Target: an M48 family metallopeptidase from Gammaproteobacteria, possibly a single domain of it.

Target sequence: MSGRVADYQSRMEVAPAGVKVQDLGYRWGSCGKGDWLYFHWKTILLPARIAEYVVVHEIAHLHEPHHTPAFWLRVERAMPDYYQRKTWLAEHGIDVEGI

Starting nanobody, numbered sequentially along the chain: QVQLQESGGGLVQAGGSLTLSCAVSGLTSSLILMGWFRQAPGKEREFVAAISASDGDTYYTDSVKGRFTISRDNAKNTVFLQMNSLKPEDTAVYYCAAQFLVYSARLRGRLLEVYWGQGTQVTVSS

Structure prediction before any mutation:
């Protein structure tokens, strides 16, 4: 059994109760009641590195519901280049087909 | 580990119909979304249709609405694309795609990963 699973859970947070994919309108992801994570169905259209950022962003919401400095520190710790990916999504997300 | 295999492509006259299928093997419990993309010569790959593994909701690009129907079997390991009223502009290589939630050791967490089939040619002659 991998020690990484235990290390991951002690480091990262409470695990989400589940994951769903649906139409989220203008949002790429959401953290809902009961620790459910929701992802826009169009995340399948994103470059893999950008989709990774969306996932990390929503996992961070399990700890920090608001976009505070503490939230962004959690994101940066998991993904040091998050700012470049966030910027890409802000600049090119509208160009992803059908949004 | 995860493998996608498309079938059902071929040559068809304009106005005709084809059914594509995609069998998924490997991981089954982390599947989130399945879909179809296509790539015509000289063009970028474009989205065609998708179906949610969690609730069965379907999504289509505008140019195929009313003509194409995506569906899934009861076992949830095969997805179909029924293509009716085919037009020459539907000519493309069609790719099955499956999106999974998988563990990433690099990010110490779960990620959305997309797996692709090898593609199946659909040619619609005028």
């Amino acid at each position: 059994m991998s020690g990484r699973v235990a290390d991951y859970q002690s480091r990262m947070e409470v695990a989400p109760a589940g994951v769903k994919v649906q139409d989220l309108g203008y949002r790429w992801g959401s953290c809902g009641k009961g620790d459910w994570l929701y992802f826009h169905w169009k995340t399948i259209l994103l470059p893999a590195r950008i989709a990774e950022y969306v996932v990390v962003h929503e996992i961070a919401h399990l700890h920090e519901p608001h976009h505070t400095p503490a939230f962004w520190l959690r994101v940066e710790r998991a993904m040091p280049d998050y700012y470049q990916r966030k910027t890409w999504l802000a600049e090119h997300g509208i160009d992803v087909e059908g949004i | 580990q995860v493998q996608l295999q498309e079938s059902g492509g071929g040559l068809v006259q304009a106005g005709g119909s084809l059914t594509l299928s995609c069998a998924v093997s490997g991981l089954t419990s982390s599947l989130i979304l399945m879909g179809w993309f296509r790539q015509a010569p000289g063009k970028e790959r474009e989205f065609v249709a998708a179906i949610s593994a969690s609730d069965g909701d379907t999504y289509y690009t505008d140019s195929v609405k009313g003509r194409f129907t995506i569906s899934r079997d009861n076992a949830k390991n095969t997805v179909f694309l029924q293509m009716n009223s085919l037009k020459p502009e539907d000519t493309a290589v069609y790719y099955c795609a499956a999106q999974f939630l998988v563990y990433s050791a690099r990010l110490r967490g779960r990620l959305l990963e997309v797996y692709w089939g090898q593609g199946t040619q659909v040619t619609v002659s005028s």

Every structure here is computed rather than measured, so each effect on binding is a prediction.

## Positions 101 and 110

Problem: Would replacing L with F at position 101 and R with Y at position 110 be a step backward for this binder?

Solution: No, a large predicted step forward, and this variant becomes the current lead. In CDR3, L101 rests against target V19, whereas F101 also reaches P16 and F39. R110 only grazes target V55 and I59, while Y110 lies against A15, P16 and I59. Aromatic rings plausibly suit this nonpolar patch, though neither replacement is tested alone.

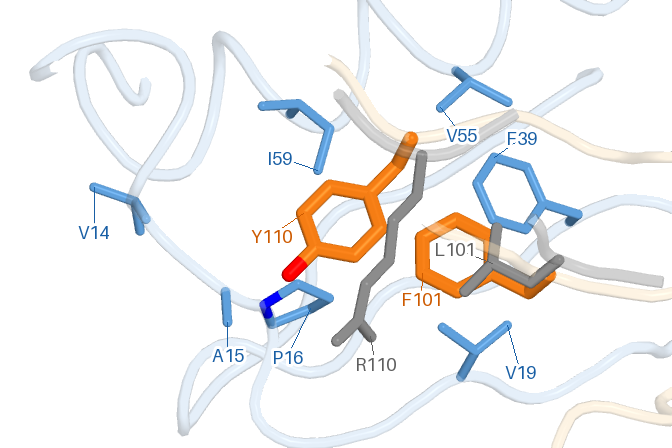
L to F at position 101 and R to Y at position 110 near target P16, V19, F39 and I59, with old side chains gray, new ones orange and target residues blue. Here and below, any dashes link polar atoms that lie close in one sampled model; the text counts only contacts that most of the models share.

## Positions 32 and 114

Problem: Is it correct to say that I to Y at position 32, with V to L at position 114, outperforms the current lead?

Solution: Incorrect; it is predicted to underperform badly. In CDR1, Y32 keeps isoleucine's contacts with target V19 and V21, adds K20, and hydrogen-bonds to the backbone of K20 and F39. L114 meets target I44 as valine does. However, binder S52 loses its hydrogen bond to the target's V21 backbone, and binder Q99 its bond to T43. The larger side chains may disturb their neighbors' fit.

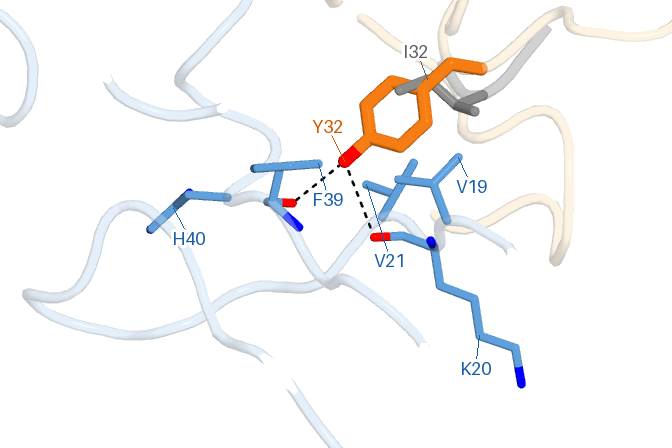
I to Y at position 32, beside target V19, K20, V21 and F39.

## Positions 108 and 110

Problem: Does binding get worse or better with R to Q at position 108 and Y to P at position 110?

Solution: Worse, the model predicts. R108 only brushes target Y8 and Q9, and Q108 finds no lasting partner. P110 keeps target I59 but gives up A15 and P16, and binder S52 loses its hydrogen bond to V21. Proline restricts the backbone, so it may force an awkward shape on CDR3.

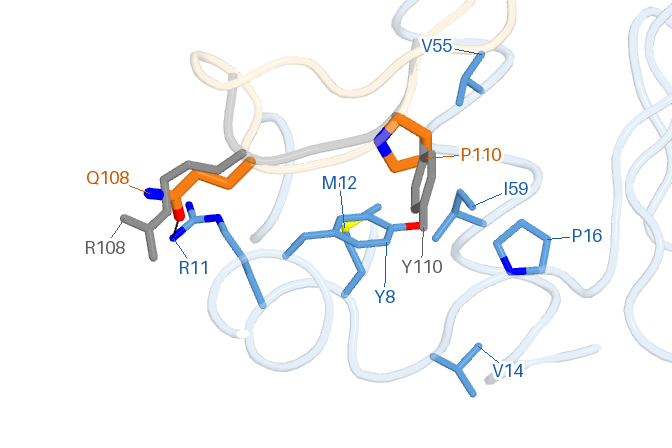
Y to P at position 110 and R to Q at position 108, near target Y8, P16 and I59.

## Positions 52, 55 and 97

Problem: Weaker or stronger: the binder with S to Y at position 52, D to E at position 55 and A to S at position 97?

Solution: Much weaker, by prediction, with no reliable binding arrangement. In the current lead, S52 of CDR2 hydrogen-bonds to the backbone of target V21, while D55 and A97 merely skim target V21 and I44, respectively. A tyrosine may not fit so close to the target's strand, but the other replacements could contribute.

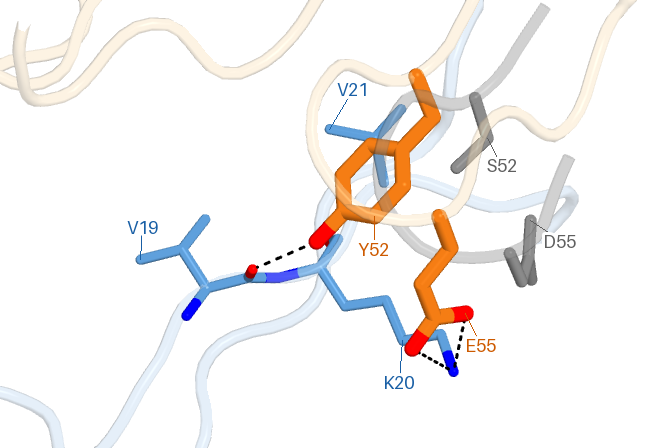
S to Y at position 52 and D to E at position 55, by target V19, K20 and V21.

## Positions 33, 59 and 101

Problem: What is the effect of L to Y at position 33, Y to W at position 59 and F to Y at position 101?

Solution: Negative, and strongly so in the prediction, which cannot place the binder with confidence. In the current lead, L33 sits against target W41 and I44, Y59 against W41, and F101 against P16, V19 and F39. Each replacement enlarges a residue already in contact, so crowding is a possible cause.

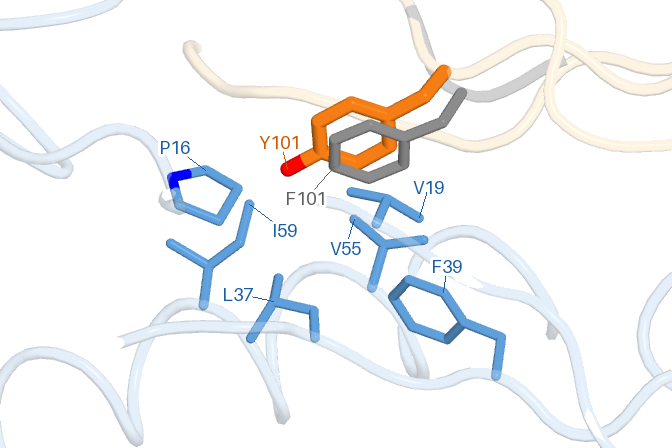
F to Y at position 101, among target P16, V19 and F39.

## Positions 52 and 54

Problem: Rate S to F at position 52 with S to W at position 54: helps, hurts, or neutral?

Solution: It hurts the predicted binding greatly, and no dependable complex emerges. Binder S52 bonds to the backbone of target V21, and S54 lightly touches K20 and V21. Large rings in place of these small serines probably keep CDR2 from approaching the strand.

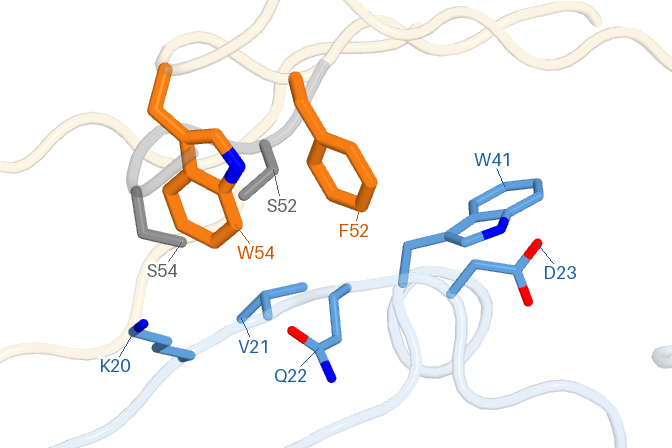
S to F at position 52 and S to W at position 54, along target K20, V21 and Q22.

## Positions 59 and 112

Problem: Would Y to K at position 59 and L to Y at position 112 set this binder back?

Solution: Yes, predicted binding worsens sharply, and the binder's placement becomes uncertain. In the current lead, Y59 leans on target W41, and L112 nestles among F39, T43 and V55. That largely nonpolar spot may be too tight for tyrosine, and lysine brings a charge beside W41. Either could be responsible.

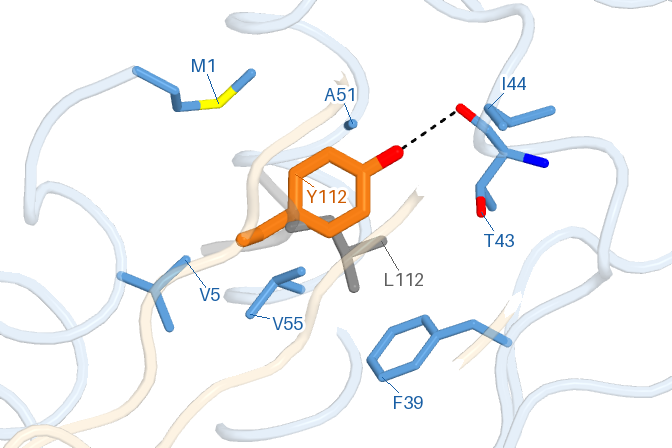
L to Y at position 112, among target F39, T43 and V55.

## Positions 59, 99 and 101

Problem: Does the variant with Y to F at position 59, Q to E at position 99 and F to L at position 101 outperform the current lead?

Solution: No, it is expected to fall far short, and the model settles on no convincing complex. Binder Q99 hydrogen-bonds to target T43 and rests on I44, so glutamate there might bury an unpaired charge. Leucine at 101 gives up the ring that spans target P16, V19 and F39, while F59 removes only a hydroxyl near W41.

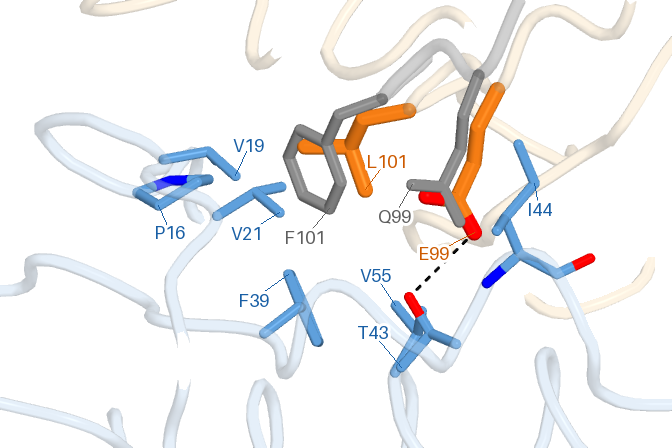
F to L at position 101 and Q to E at position 99, near target V19, F39, T43 and I44.

## Positions 30, 101 and 110

Problem: Can you tell me whether binding gets worse or better with S to Y at position 30, F to L at position 101 and Y to R at position 110?

Solution: Far worse, most likely, going by the model. Position 30 makes no stable contact with either side chain. L101 touches target V19 and V55 but loses P16 and F39, and R110 trades A15, P16 and I59 for a faint touch on E52. The binder shifts, and its L112 leaves target F39 and T43. This suggests that one or both of the lead's rings help seat CDR3.

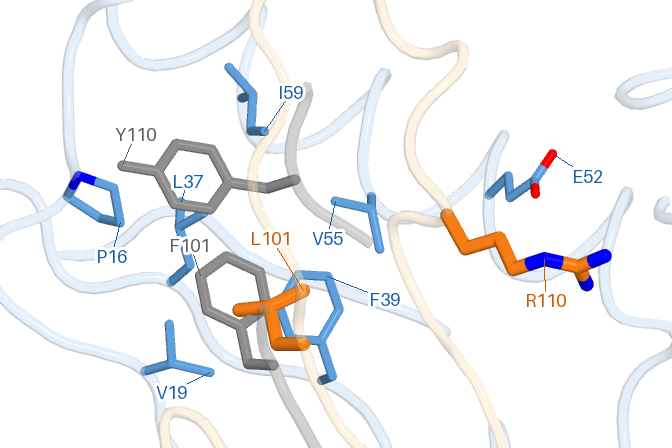
F to L at position 101 and Y to R at position 110, around target P16, V19, F39 and I59.

## Positions 32 and 54

Problem: Weaker or stronger: the binder with I to D at position 32 and S to D at position 54?

Solution: Much weaker in the model, which finds no trustworthy way to dock it. Binder I32 covers target V19 and V21, and S54 grazes K20 and V21. Aspartate could in principle pair with K20, but pressing charges against valines likely costs more than that would return.

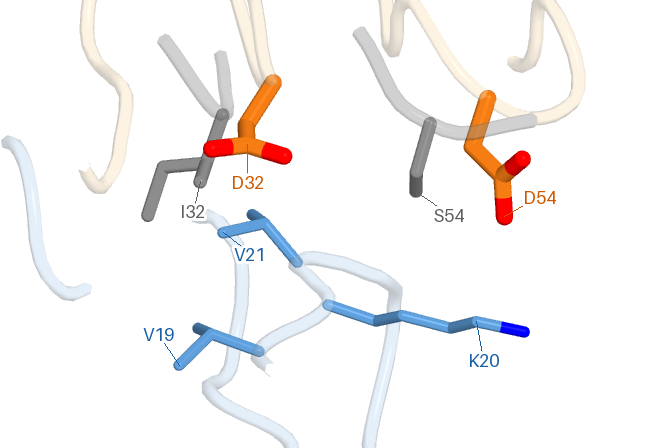
I to D at position 32 and S to D at position 54, facing target V19, K20 and V21.

## Positions 32, 59 and 107

Problem: What is the effect, of I to L at position 32, Y to S at position 59 and L to N at position 107?

Solution: Neutral, as predicted, so the current lead stays. L32 preserves the contacts with target V19 and V21, and S59 still touches W41. N107 just reaches target E52, where leucine has no regular partner. Position 32 seems to accept another aliphatic residue, and position 59 can apparently do without its ring.

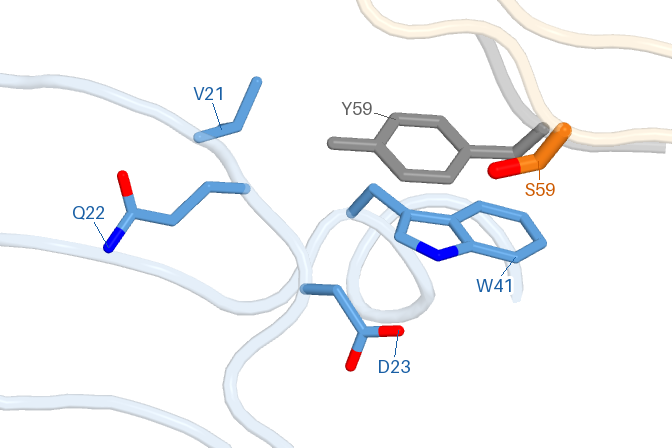
Y to S at position 59, near target D23 and W41.

## Positions 32 and 111

Problem: Rate I to V at position 32 with L to V at position 111: helps, hurts, or neutral?

Solution: It helps the predicted binding, and both replacements enter the current lead. V32 keeps target V21 and lets go of V19, while position 111 remains marginal, near target V55 and now E52. The gains appear in CDR2: binder S54 meets target K20 and hydrogen-bonds to the V21 backbone, and binder Y59 bonds to the D23 backbone. Trimming a side chain may let the binder settle closer to this strand.

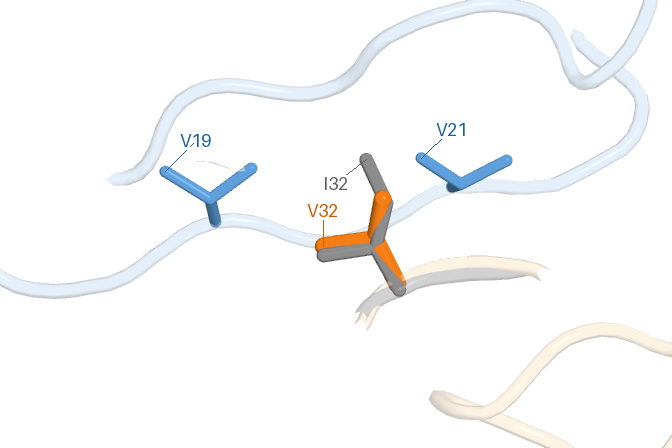
I to V at position 32, beside target V19 and V21.

## Positions 103 and 110

Problem: Would Y to F at position 103 and Y to G at position 110 be a step backward?

Solution: No, more like standing still in predicted binding, and neither is kept. F103 loses a faint contact with target S10. G110 gives up target A15 and P16 and only skims V55 and I59, while binder L107 gains V56. That new contact may compensate; in any case, the ring at 110 looks dispensable here.

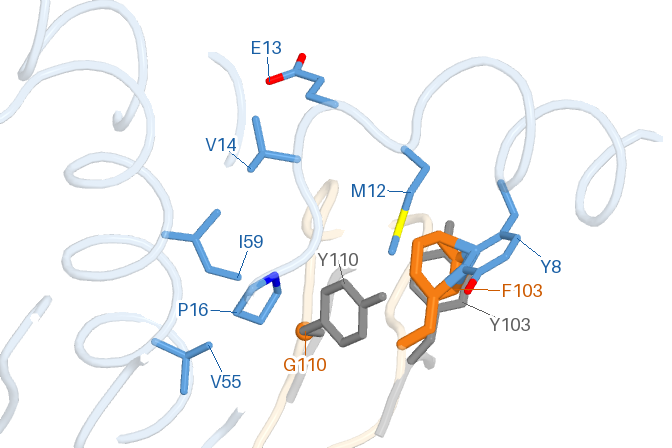
Y to G at position 110 and Y to F at position 103, near target M12, P16, V55 and I59.

## Positions 50 and 103

Problem: Is it correct that A to L at position 50, with Y to F at position 103, beats the current lead?

Solution: Incorrect; predicted performance is on par, and the lead is unchanged. A50 scarcely reaches target W41, whereas L50 presses on W41 and I44. F103 again drops the light touch on target S10, and binder L112 loses T43. The nonpolar gain may be offset by these losses.

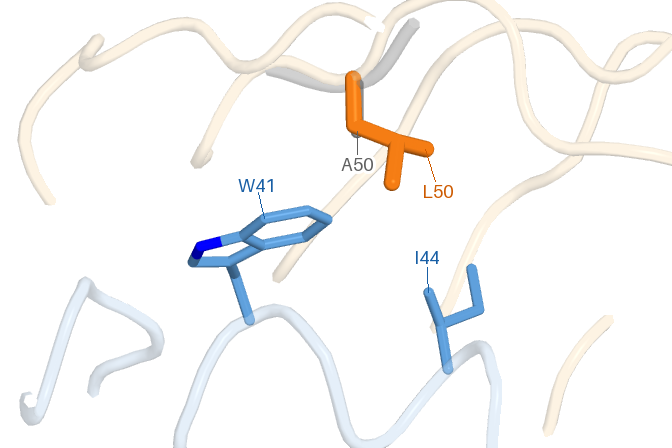
A to L at position 50, next to target W41 and I44.

## Positions 32 and 110

Problem: Does binding get worse or better with V to I at position 32 and Y to R at position 110?

Solution: Worse, according to the prediction. I32 touches target V21 as valine does, but the hydrogen bonds from binder S54 and Y59 to the target's V21 and D23 backbone vanish. R110 abandons target A15 and P16 and only grazes V55. Those bonds come and go with V32, hinting that valine favors them, although arginine may share the blame.

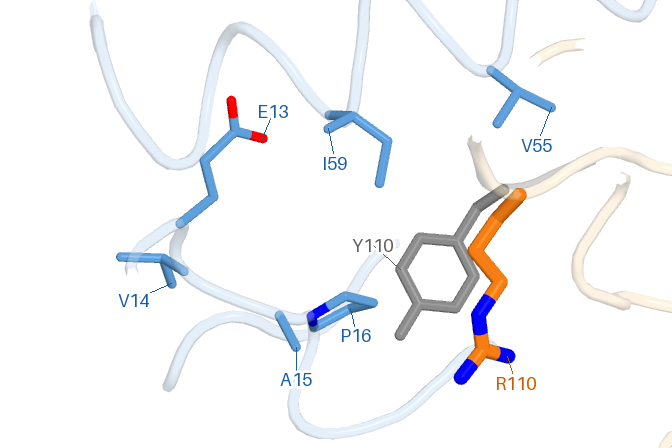
Y to R at position 110, near target A15, P16 and V55.

## Positions 32, 55 and 99

Problem: Weaker or stronger: the binder with V to Y at position 32, D to N at position 55 and Q to I at position 99?

Solution: Weaker, in the model. Y32 extends from target V21 to F39 and I44 and hydrogen-bonds to T43, while I99 keeps I44 but cannot make glutamine's bond to T43. N55, like aspartate, hardly touches target V21 and Q22. Binder L112 loses target F39 and T43, and binder V114 loses I44, so the tyrosine may gain its contacts at CDR3's expense.

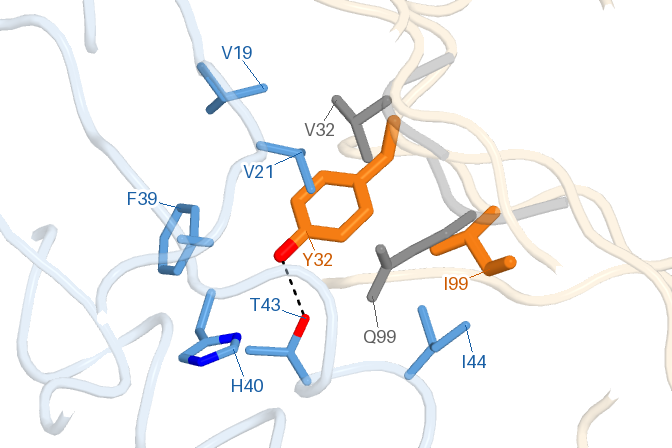
V to Y at position 32 and Q to I at position 99, near target V21, F39, T43 and I44.

## Positions 52, 103 and 109

Problem: What is the effect of S to T at position 52, Y to L at position 103 and G to R at position 109?

Solution: Positive, by prediction, and the current lead takes all three. G109 has no steady partner, whereas R109 forms a salt bridge with target E52 and hydrogen-bonds to the A78 backbone, despite the like charge of nearby R85. T52 rests on target V21 instead of bonding to its backbone, and binder S54 loses its bond there too. Binder A50 gains packing with target W41, and Y59 with D23. Position 103 stays peripheral, moving from target S10 to M12. The salt bridge is an appealing explanation, but it is not isolated.

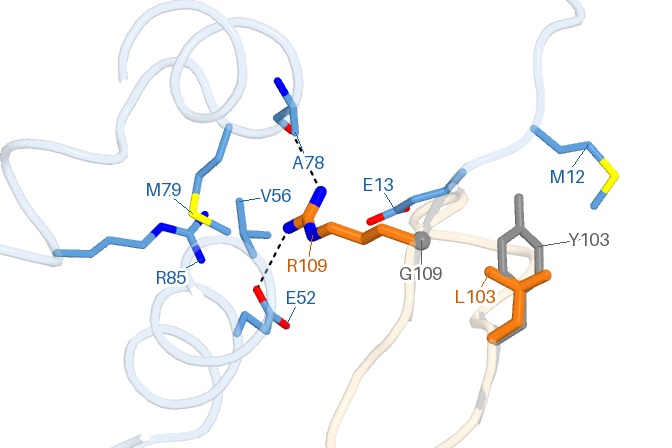
G to R at position 109 and Y to L at position 103, with target M12, E52, A78 and R85.

## Positions 101, 103 and 114

Problem: Rate F to Y at position 101, L to F at position 103 and V to W at position 114: helps, hurts, or neutral?

Solution: It hurts badly in the prediction, so the current lead stands. Y101 keeps target V19 and F39 but loses P16, F103 leaves M12, and W114 meets I44 as valine does. Binder Y110 comes away from target A15, P16 and I59, while binder L107 and R109 pick up E52 and V56, respectively. The added hydroxyl at 101 or the bulk at 114 may push CDR3 out of shape.

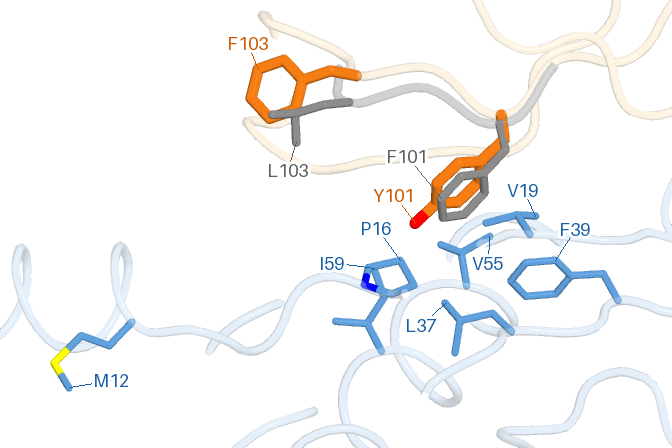
F to Y at position 101 and L to F at position 103, near target M12, P16, V19 and F39.

## What this target favors

The best design overall carries V32, T52, F101, L103, R109, Y110 and V111. It is predicted to bind far better than the starting nanobody, with a confidently modeled interface.

Final sequence: QVQLQESGGGLVQAGGSLTLSCAVSGLTSSLVLMGWFRQAPGKEREFVAAITASDGDTYYTDSVKGRFTISRDNAKNTVFLQMNSLKPEDTAVYYCAAQFFVLSARLRRYVLEVYWGQGTQVTVSS

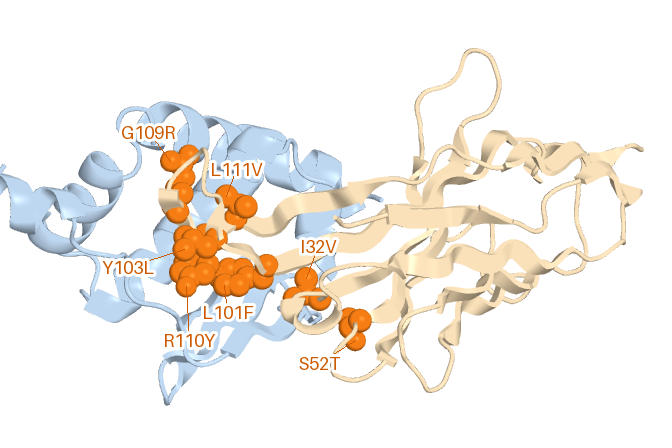
The whole final complex, with the target pale blue, the binder pale orange and side chains that differ from the start as orange spheres.

The predictions favor a mostly nonpolar interface. Binder L33, F37, F47, A50 and V114 cover the target's W41, I44 and L45, with Y59 also on W41. In CDR3, F101 spans target P16, V19 and F39, and L112 fits among F39, T43 and V55. Y110 covers target A15, P16 and I59, though a glycine variant holds level.

Along the target's strand at K20 and V21, the predictions favor small side chains: valine at binder position 32, threonine or serine at 52, and serine at 54. Polar groups do well where they have partners, with binder Q99 bonding to target T43, Y59 to the D23 backbone, and R109 pairing with E52.

The models disfavor variants with aromatic residues at binder positions 32, 52 or 54, aspartates at 32 and 54, larger residues at 112 or 114, proline or arginine at 110, or replacements of Q99 or F101. Because every variant combines replacements, these preferences are inferences. Extra contacts at one position count for little when they come with lost contacts elsewhere.